Engineer: The target is a PDZ domain-containing protein from Rotaria, possibly just one domain of it: MCQELPTFDYKDHWQEEEIVLERSSNDNDTSLGFRIAGGNDQPFVENFTSIIVIHITENGLVDRDGRLKLYDIILRVNGVDYSNIKHQTAVRILKMSRNIVQLLIRRLVPQLIEVIELKYSNGN

The starting design is a 75-residue minibinder: MTMYEYAKEVADRAKGMSNEEIKEYLKSLDVDFKALAKALADVLLISIAKGDNKKAAAAIRLLKVLHGRPDGVDV

A model of the two together, with the target as the first chain:
Amino acid sequence: MCQELPTFDYKDHWQEEEIVLERSSNDNDTSLGFRIAGGNDQPFVENFTSIIVIHITENGLVDRDGRLKLYDIILRVNGVDYSNIKHQTAVRILKMSRNIVQLLIRRLVPQLIEVIELKYSNGN
Amino acid sequence: MTMYEYAKEVADRAKGMSNEEIKEYLKSLDVDFKALAKALADVLLISIAKGDNKKAAAAIRLLKVLHGRPDGVDV
């Protein structure tokens, strides 16, 4: 349902984690090794405007670190608020980050499954 | 069958399809595509919460075709 899409925040069914990544200075690839979608001007799916991780490059920095997970929502990067940010601004800040990238992320907890399934059981 | 249950079957079937096959598959369906998209969003959330990454990816690909969403950007 539109009014129950992820942008309407299942806040009580998320956990938050702070992740600090360190970019290697000794190779020619400065990529963090993940892909983002979303933004307040470029929703990932209908009404889902959060910045969300949609791919993790095998053996990239993020994959080797292991803490960032597919479909994590990014809330903050190096102190910059990502909760209501334009797509291109979010991309630019991550690409221009230096050696240290501090992320605050939000991740779904399994208990959300039960909430969503109840929604459809009442739709009979 | 609820639209949610139907959306789960659609996502499962799409797992093995190319992008062109997904477009043709969706064209073959006689359903309310707005309702299907709303149900697919919930299939996506549940798939993510379960760690079913293949179904999550299929739901994303279906939603991208239905809504014309961008592919994202590597960082």

What does the site look like?

Analyst: The binder's tail runs along a target strand, making backbone hydrogen bonds to target Leu32, Phe34 and Ile36, as C-terminal peptides typically do in PDZ grooves. Binder helix 4 lies against target Phe44, Val45 and Tyr71, while helix 3 reaches target Leu108, Ile113, Ile116 and Tyr120. All structures and outcomes here are computed, with no experiment behind them.

Engineer: What does p.Ile46Met/p.Lys50Arg do in helix 3?

Analyst: It makes no appreciable predicted difference. Met46 keeps isoleucine's contact with target Ile116 and adds Ile113 and Glu117. Arg50 stays against target Ile113 and forms a salt bridge with Glu117. Extra contacts alone do not improve the outcome, so the start remains the working design.

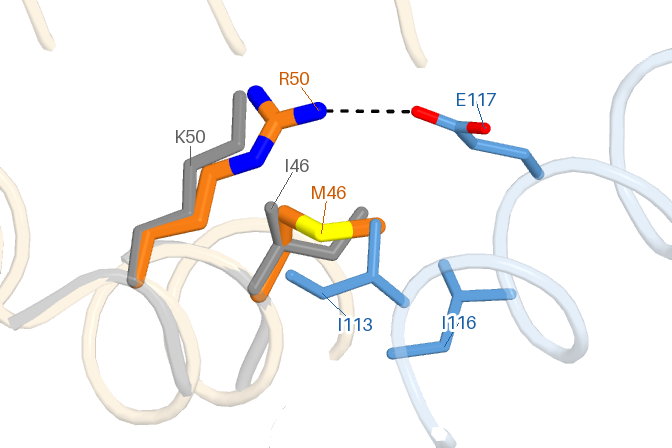
Mutations p.Ile46Met/p.Lys50Arg, with old side chains gray, new ones orange, and target Ile113, Ile116 and Glu117 blue. These views use one predicted model apiece and draw its polar contacts as dashes; a bond that most other predictions lack is treated as absent in the text.

Engineer: And p.Asp42His/p.Leu63Val, in helices 3 and 4?

Analyst: The prediction stays level. His42 keeps a hydrogen bond to target Tyr120 but trades the Lys119 salt bridge and Ile116 contact for packing against target Leu5, Pro6 and Phe8. The smaller Val63 still reaches target Val45. The exchanges may balance, and neither mutation is kept.

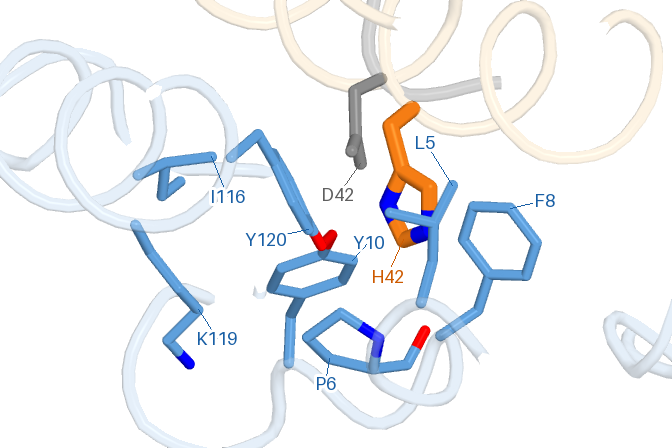
Mutation p.Asp42His among target Leu5, Phe8, Lys119 and Tyr120.

Engineer: How about p.Asp42Met/p.Gly72Ser, in helix 3 and the tail?

Analyst: That gives a predicted loss and is dropped. The binder cannot be placed reliably, so there are no new contacts to interpret. Methionine cannot make aspartate's salt bridge, and serine might crowd the spot where Gly72 skims target Arg35, Ile36 and Ala37. Either could be responsible.

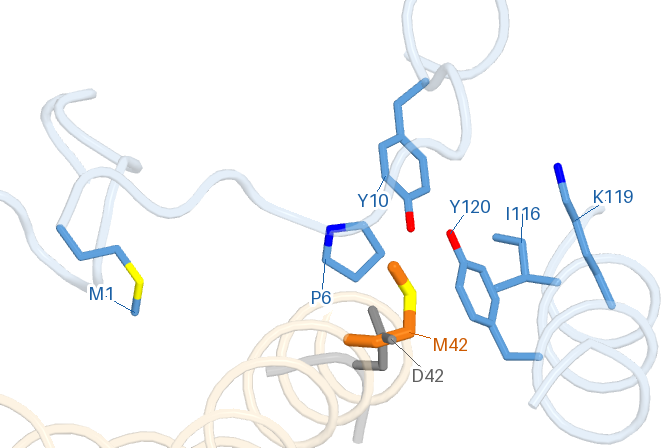
Mutation p.Asp42Met with target Ile116, Lys119 and Tyr120.

Engineer: What comes of p.Leu45Trp/p.His67Asn, in helices 3 and 4?

Analyst: A predicted gain, and this becomes the working design. Binder Leu45 touches target Ile116, whereas Trp45 lies against target Val45, Phe48 and Ile52. Asn67 gives up histidine's contact with target Glu46 and finds no stable partner. The broad indole plausibly suits that hydrophobic patch, though this step does not separate the two mutations.

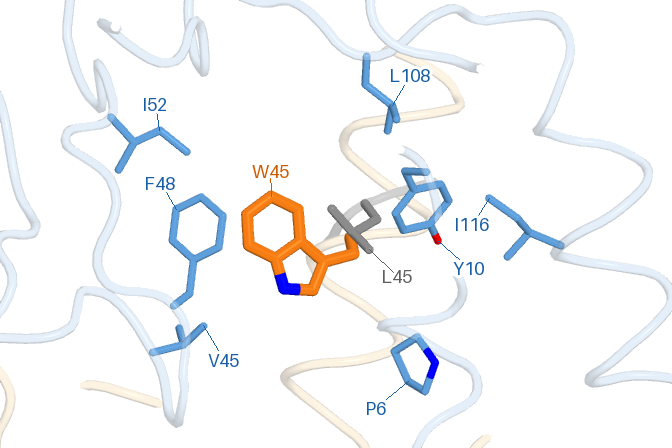
Mutation p.Leu45Trp beside target Val45, Phe48, Ile52 and Ile116.

Engineer: In the same helices, how does p.Trp45Tyr/p.Ala56Ile fare?

Analyst: It brings a predicted loss, so Trp45 and Ala56 stay. Tyr45 retains target Phe48 and picks up Leu5, but loses target Val45 and Ile52. Ile56 meets target Tyr71 as alanine does, while binder Asn53 leaves target Leu70. The smaller ring may cover the patch less well, or the bulkier isoleucine may shift helix 4.

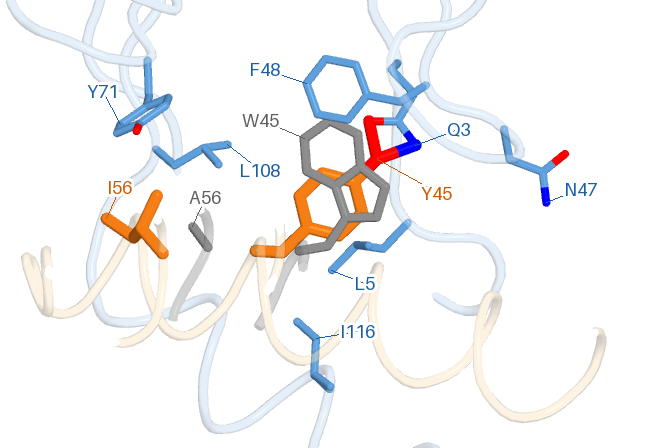
Mutations p.Trp45Tyr/p.Ala56Ile with target Leu5, Phe48 and Tyr71.

Engineer: What about p.Tyr4Pro/p.Asp42Leu, in helices 1 and 3?

Analyst: The pair is set aside as a predicted loss. Both positions still touch target Tyr120, but the hydrogen bond from binder Tyr4 to target Glu117 disappears. Proline could also disturb helix 1, and leucine removes a charge, so the cause is unresolved.

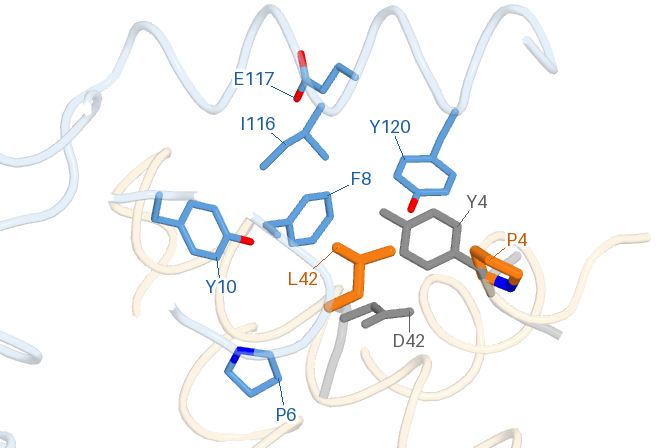
Mutations p.Tyr4Pro/p.Asp42Leu near target Ile116, Glu117 and Tyr120.

Engineer: And p.Ile48Tyr/p.Gly72Ser, in helix 3 and the tail?

Analyst: The predicted loss is large, and neither is kept. No dependable arrangement of the complex emerges. In the working design, Ile48 rests on target Tyr71, where another aromatic ring might not fit. Ser72 has now appeared in two variants that cannot be placed, which casts suspicion on it without isolating it.

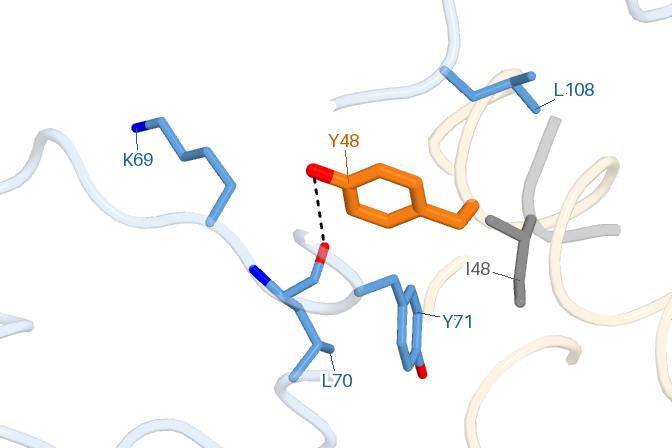
Mutation p.Ile48Tyr with target Leu70, Tyr71 and Leu108.

Engineer: What happens with p.Pro70Asn/p.Val73Trp, both in the tail?

Analyst: Essentially no predicted change, so the working design stands. Asn70 hydrogen-bonds to target Gln42, which proline simply rests against. Trp73 preserves valine's backbone bond to target Ile36 and its contact with Val91. Backbone pairing can accommodate different side chains, which may explain the tolerance.

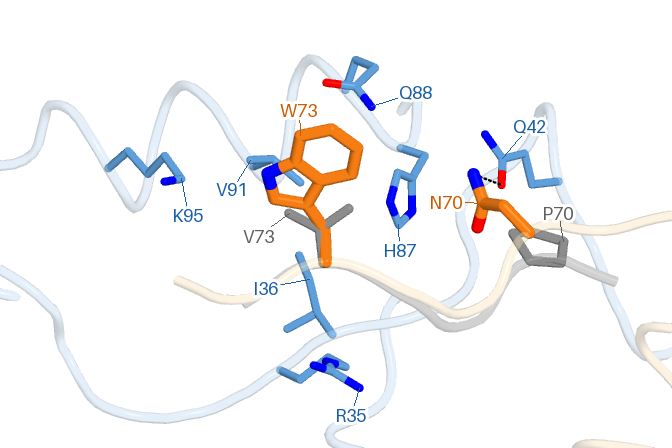
Mutations p.Pro70Asn/p.Val73Trp alongside target Ile36, Gln42 and Val91.

Engineer: How does p.Ile48Glu/p.Asp74Ala do, in helix 3 and the tail?

Analyst: It suffers a large predicted loss and is discarded. There is no trustworthy complex, so only the old contacts offer clues. Glu48 puts a charge where isoleucine meets target Tyr71, and Ala74 cannot make aspartate's salt bridge with target Arg35. Both are plausible costs.

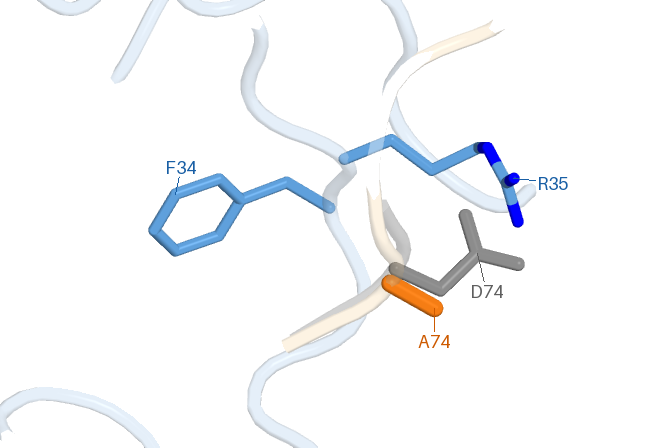
Mutation p.Asp74Ala with target Phe34 and Arg35.

Engineer: What about p.Arg69Leu/p.Val73Thr, in the tail?

Analyst: A large predicted gain makes this the working design. Arg69 touches target Val45 beforehand, while Leu69 settles against target Gln42, Pro43 and Phe44. Thr73 keeps the backbone bond to target Ile36 and the Val91 contact, and adds a hydrogen bond to target His87. Threonine has valine's shape with a hydroxyl, which seems apt beside histidine. Binder Trp45 also reaches target Trp14 and Ile73. The credit belongs to the pair.

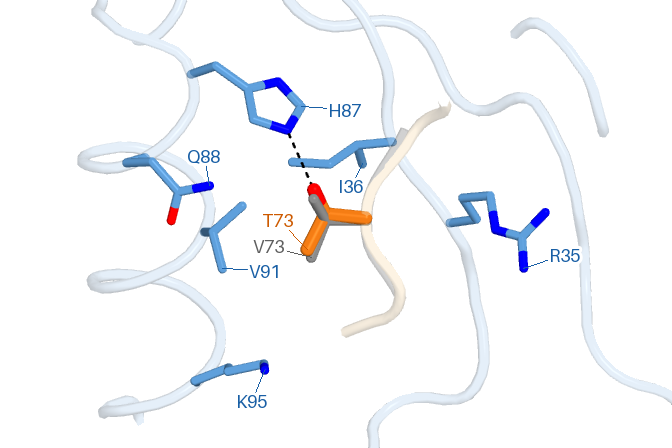
Mutation p.Val73Thr beside target Ile36, His87 and Val91.

Engineer: And p.Tyr4Asp/p.Leu63Gly, in helices 1 and 4?

Analyst: This step is a predicted loss and goes no further. Asp4 loses tyrosine's packing with target Tyr120, and Gly63 only grazes target Phe44, which leucine lies against. The salt bridge from binder Lys50 to target Glu117 also goes. Both mutations remove hydrophobic surface, and glycine may loosen the helix.

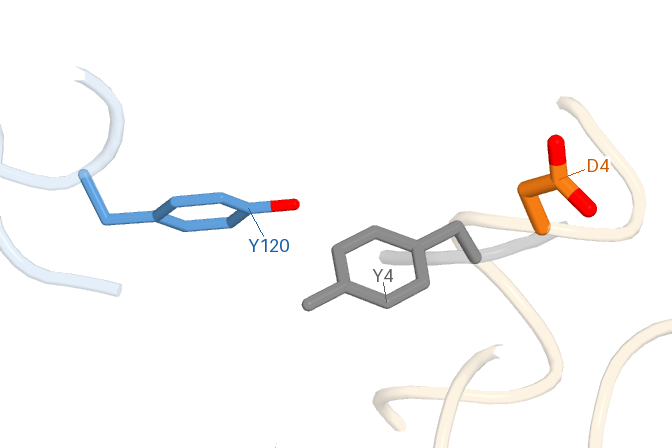
Mutation p.Tyr4Asp with target Tyr120.

Engineer: What does p.Glu5Met/p.Ala49Leu do in helices 1 and 3?

Analyst: The predicted outcome is much the same, and neither is adopted. Met5 rests on target Ser121, which glutamate hardly reaches. Leu49 extends alanine's contact with target Ile113 to Phe8 and Leu108. There appears to be room for larger groups, with no evident reward.

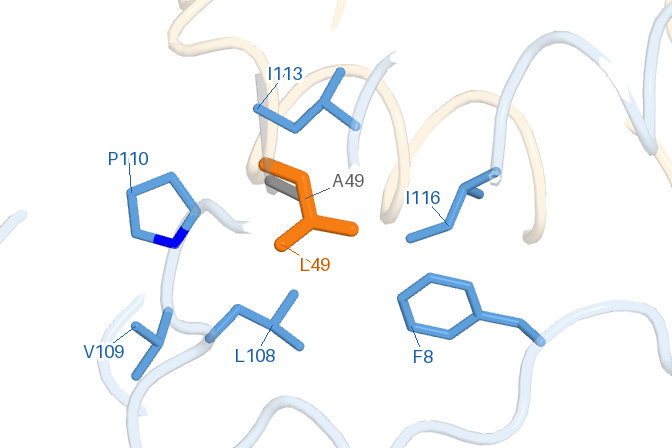
Mutation p.Ala49Leu among target Phe8, Leu108 and Ile113.

Engineer: How about p.Ala57Asp/p.Lys64Leu, both in helix 4?

Analyst: Both join the working design, with a predicted gain. Lys64 only brushes target Ala37, Phe44 and Ile54, whereas Leu64 packs against Phe44. Binder Ile60 also gains target Ile54. Asp57 loses alanine's backbone hydrogen bond to target Tyr71 and scarcely touches it. Leucine probably suits the nonpolar surface better than lysine, but its contribution is not isolated.

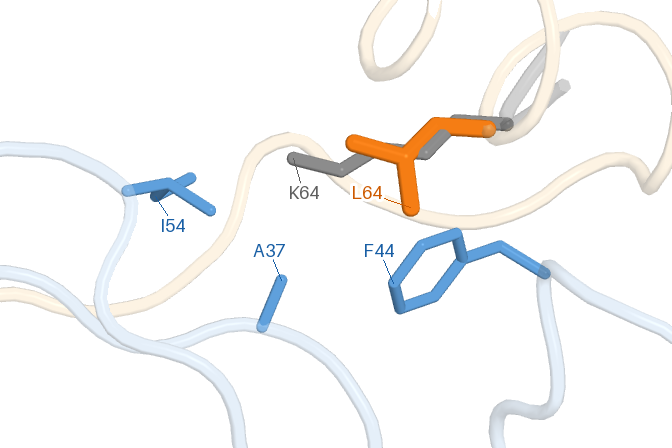
Mutation p.Lys64Leu near target Ala37, Phe44 and Ile54.

Engineer: What follows from p.Glu9Lys/p.Asn67His, in helices 1 and 4?

Analyst: The prediction holds steady, as does the working design. Neither side chain at binder position 9 has a lasting target contact. His67 still touches target Phe44 but lacks the hydrogen bond that Asn67 now makes to its backbone. Since histidine returns without evident cost, Trp45 looks the likelier source of the earlier gain.

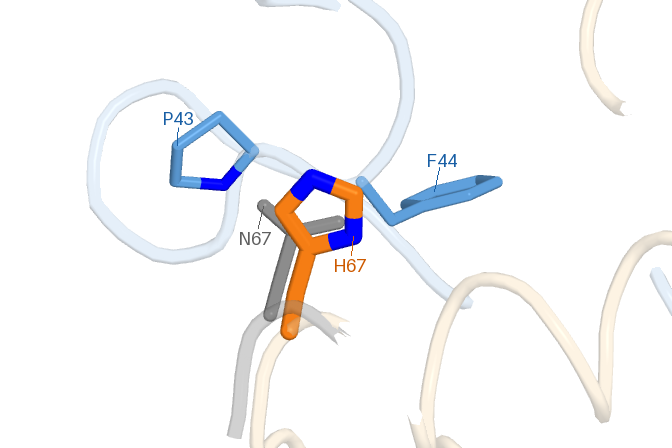
Mutation p.Asn67His beside target Pro43 and Phe44.

Engineer: And p.Thr2Val/p.Asp71Leu, near opposite ends of the binder?

Analyst: That step is predicted to be neutral and is not retained. Val2 loses threonine's contact with target Asn124, while Leu71, like aspartate, makes only glancing contact with target Arg35 and Ile54. Both side chains seem peripheral.

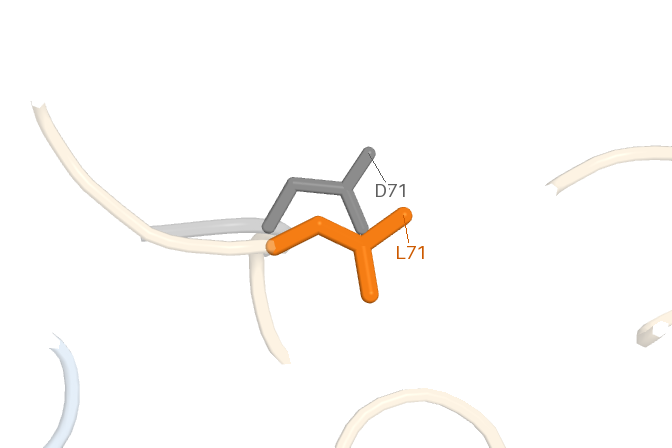
Mutation p.Asp71Leu, with no target residue near enough to draw.

Engineer: What about p.Lys38Tyr/p.Ile48Ala, in helix 3?

Analyst: There is no clear predicted gain or loss, so neither is carried forward. Tyr38 replaces lysine's salt bridge to target Glu46 with a hydrogen bond and touches target Val45. Ala48 still meets target Tyr71. Isoleucine's full bulk thus seems dispensable here, and any harm from tyrosine or glutamate at this position more likely reflects crowding or charge.

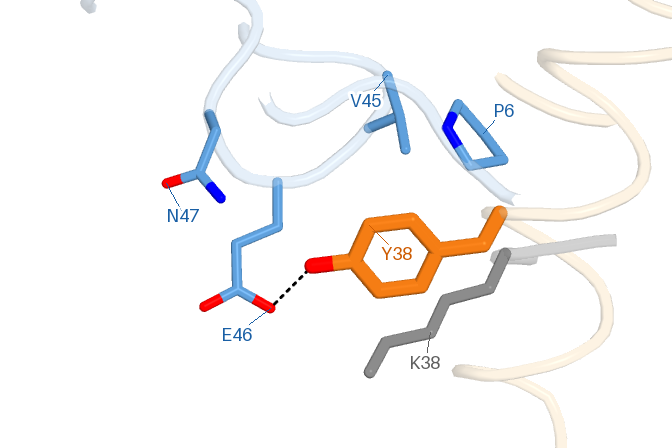
Mutation p.Lys38Tyr with target Val45 and Glu46.

Engineer: Which design comes out best overall?

Analyst: The one carrying p.Leu45Trp/p.Ala57Asp/p.Lys64Leu/p.His67Asn/p.Arg69Leu/p.Val73Thr, a large predicted gain over the start with a confidently modelled interface: MTMYEYAKEVADRAKGMSNEEIKEYLKSLDVDFKALAKALADVLWISIAKGDNKKADAAIRLLLVLNGLPDGTDV

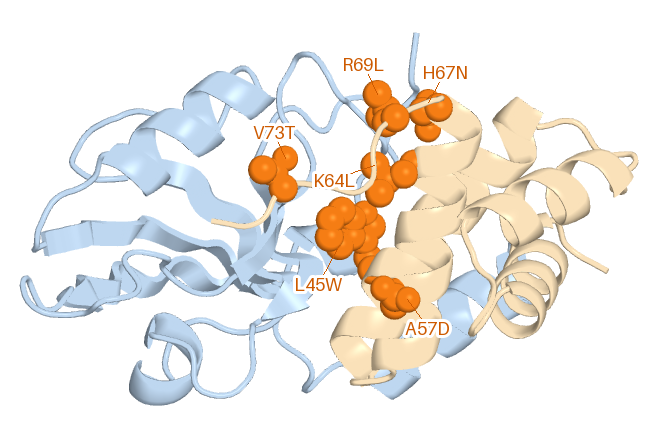
The whole complex, with the target pale blue, the binder pale orange and side chains that differ from the start as orange spheres.

Engineer: What does this target want from a binder?

Analyst: The predictions favor a tail paired with the target strand. It ends in hydrophobic Val75 against target Phe34, Ile36 and Leu94, with acidic Asp74 facing target Arg35 and the Thr73 hydroxyl facing target His87.

Outside the groove, they favor a large aromatic at binder position 45, among target Trp14, Phe48, Ile52 and Ile73, and aliphatic side chains at binder positions 63, 64 and 69 around target Phe44. Small or medium nonpolar groups at binder positions 48, 56 and 60 sit against target Tyr71. An aromatic at binder position 4 and a polar residue at 42 appear to suit target Tyr120.

They disfavor variants that put serine at binder position 72, remove the acid at 74, put tyrosine or glutamate at 48, make 42 nonpolar, replace Tyr4 with proline or aspartate, reduce 63 to glycine, or combine Tyr45 with Ile56. Because the mutations come in pairs, each preference for a single position remains an inference.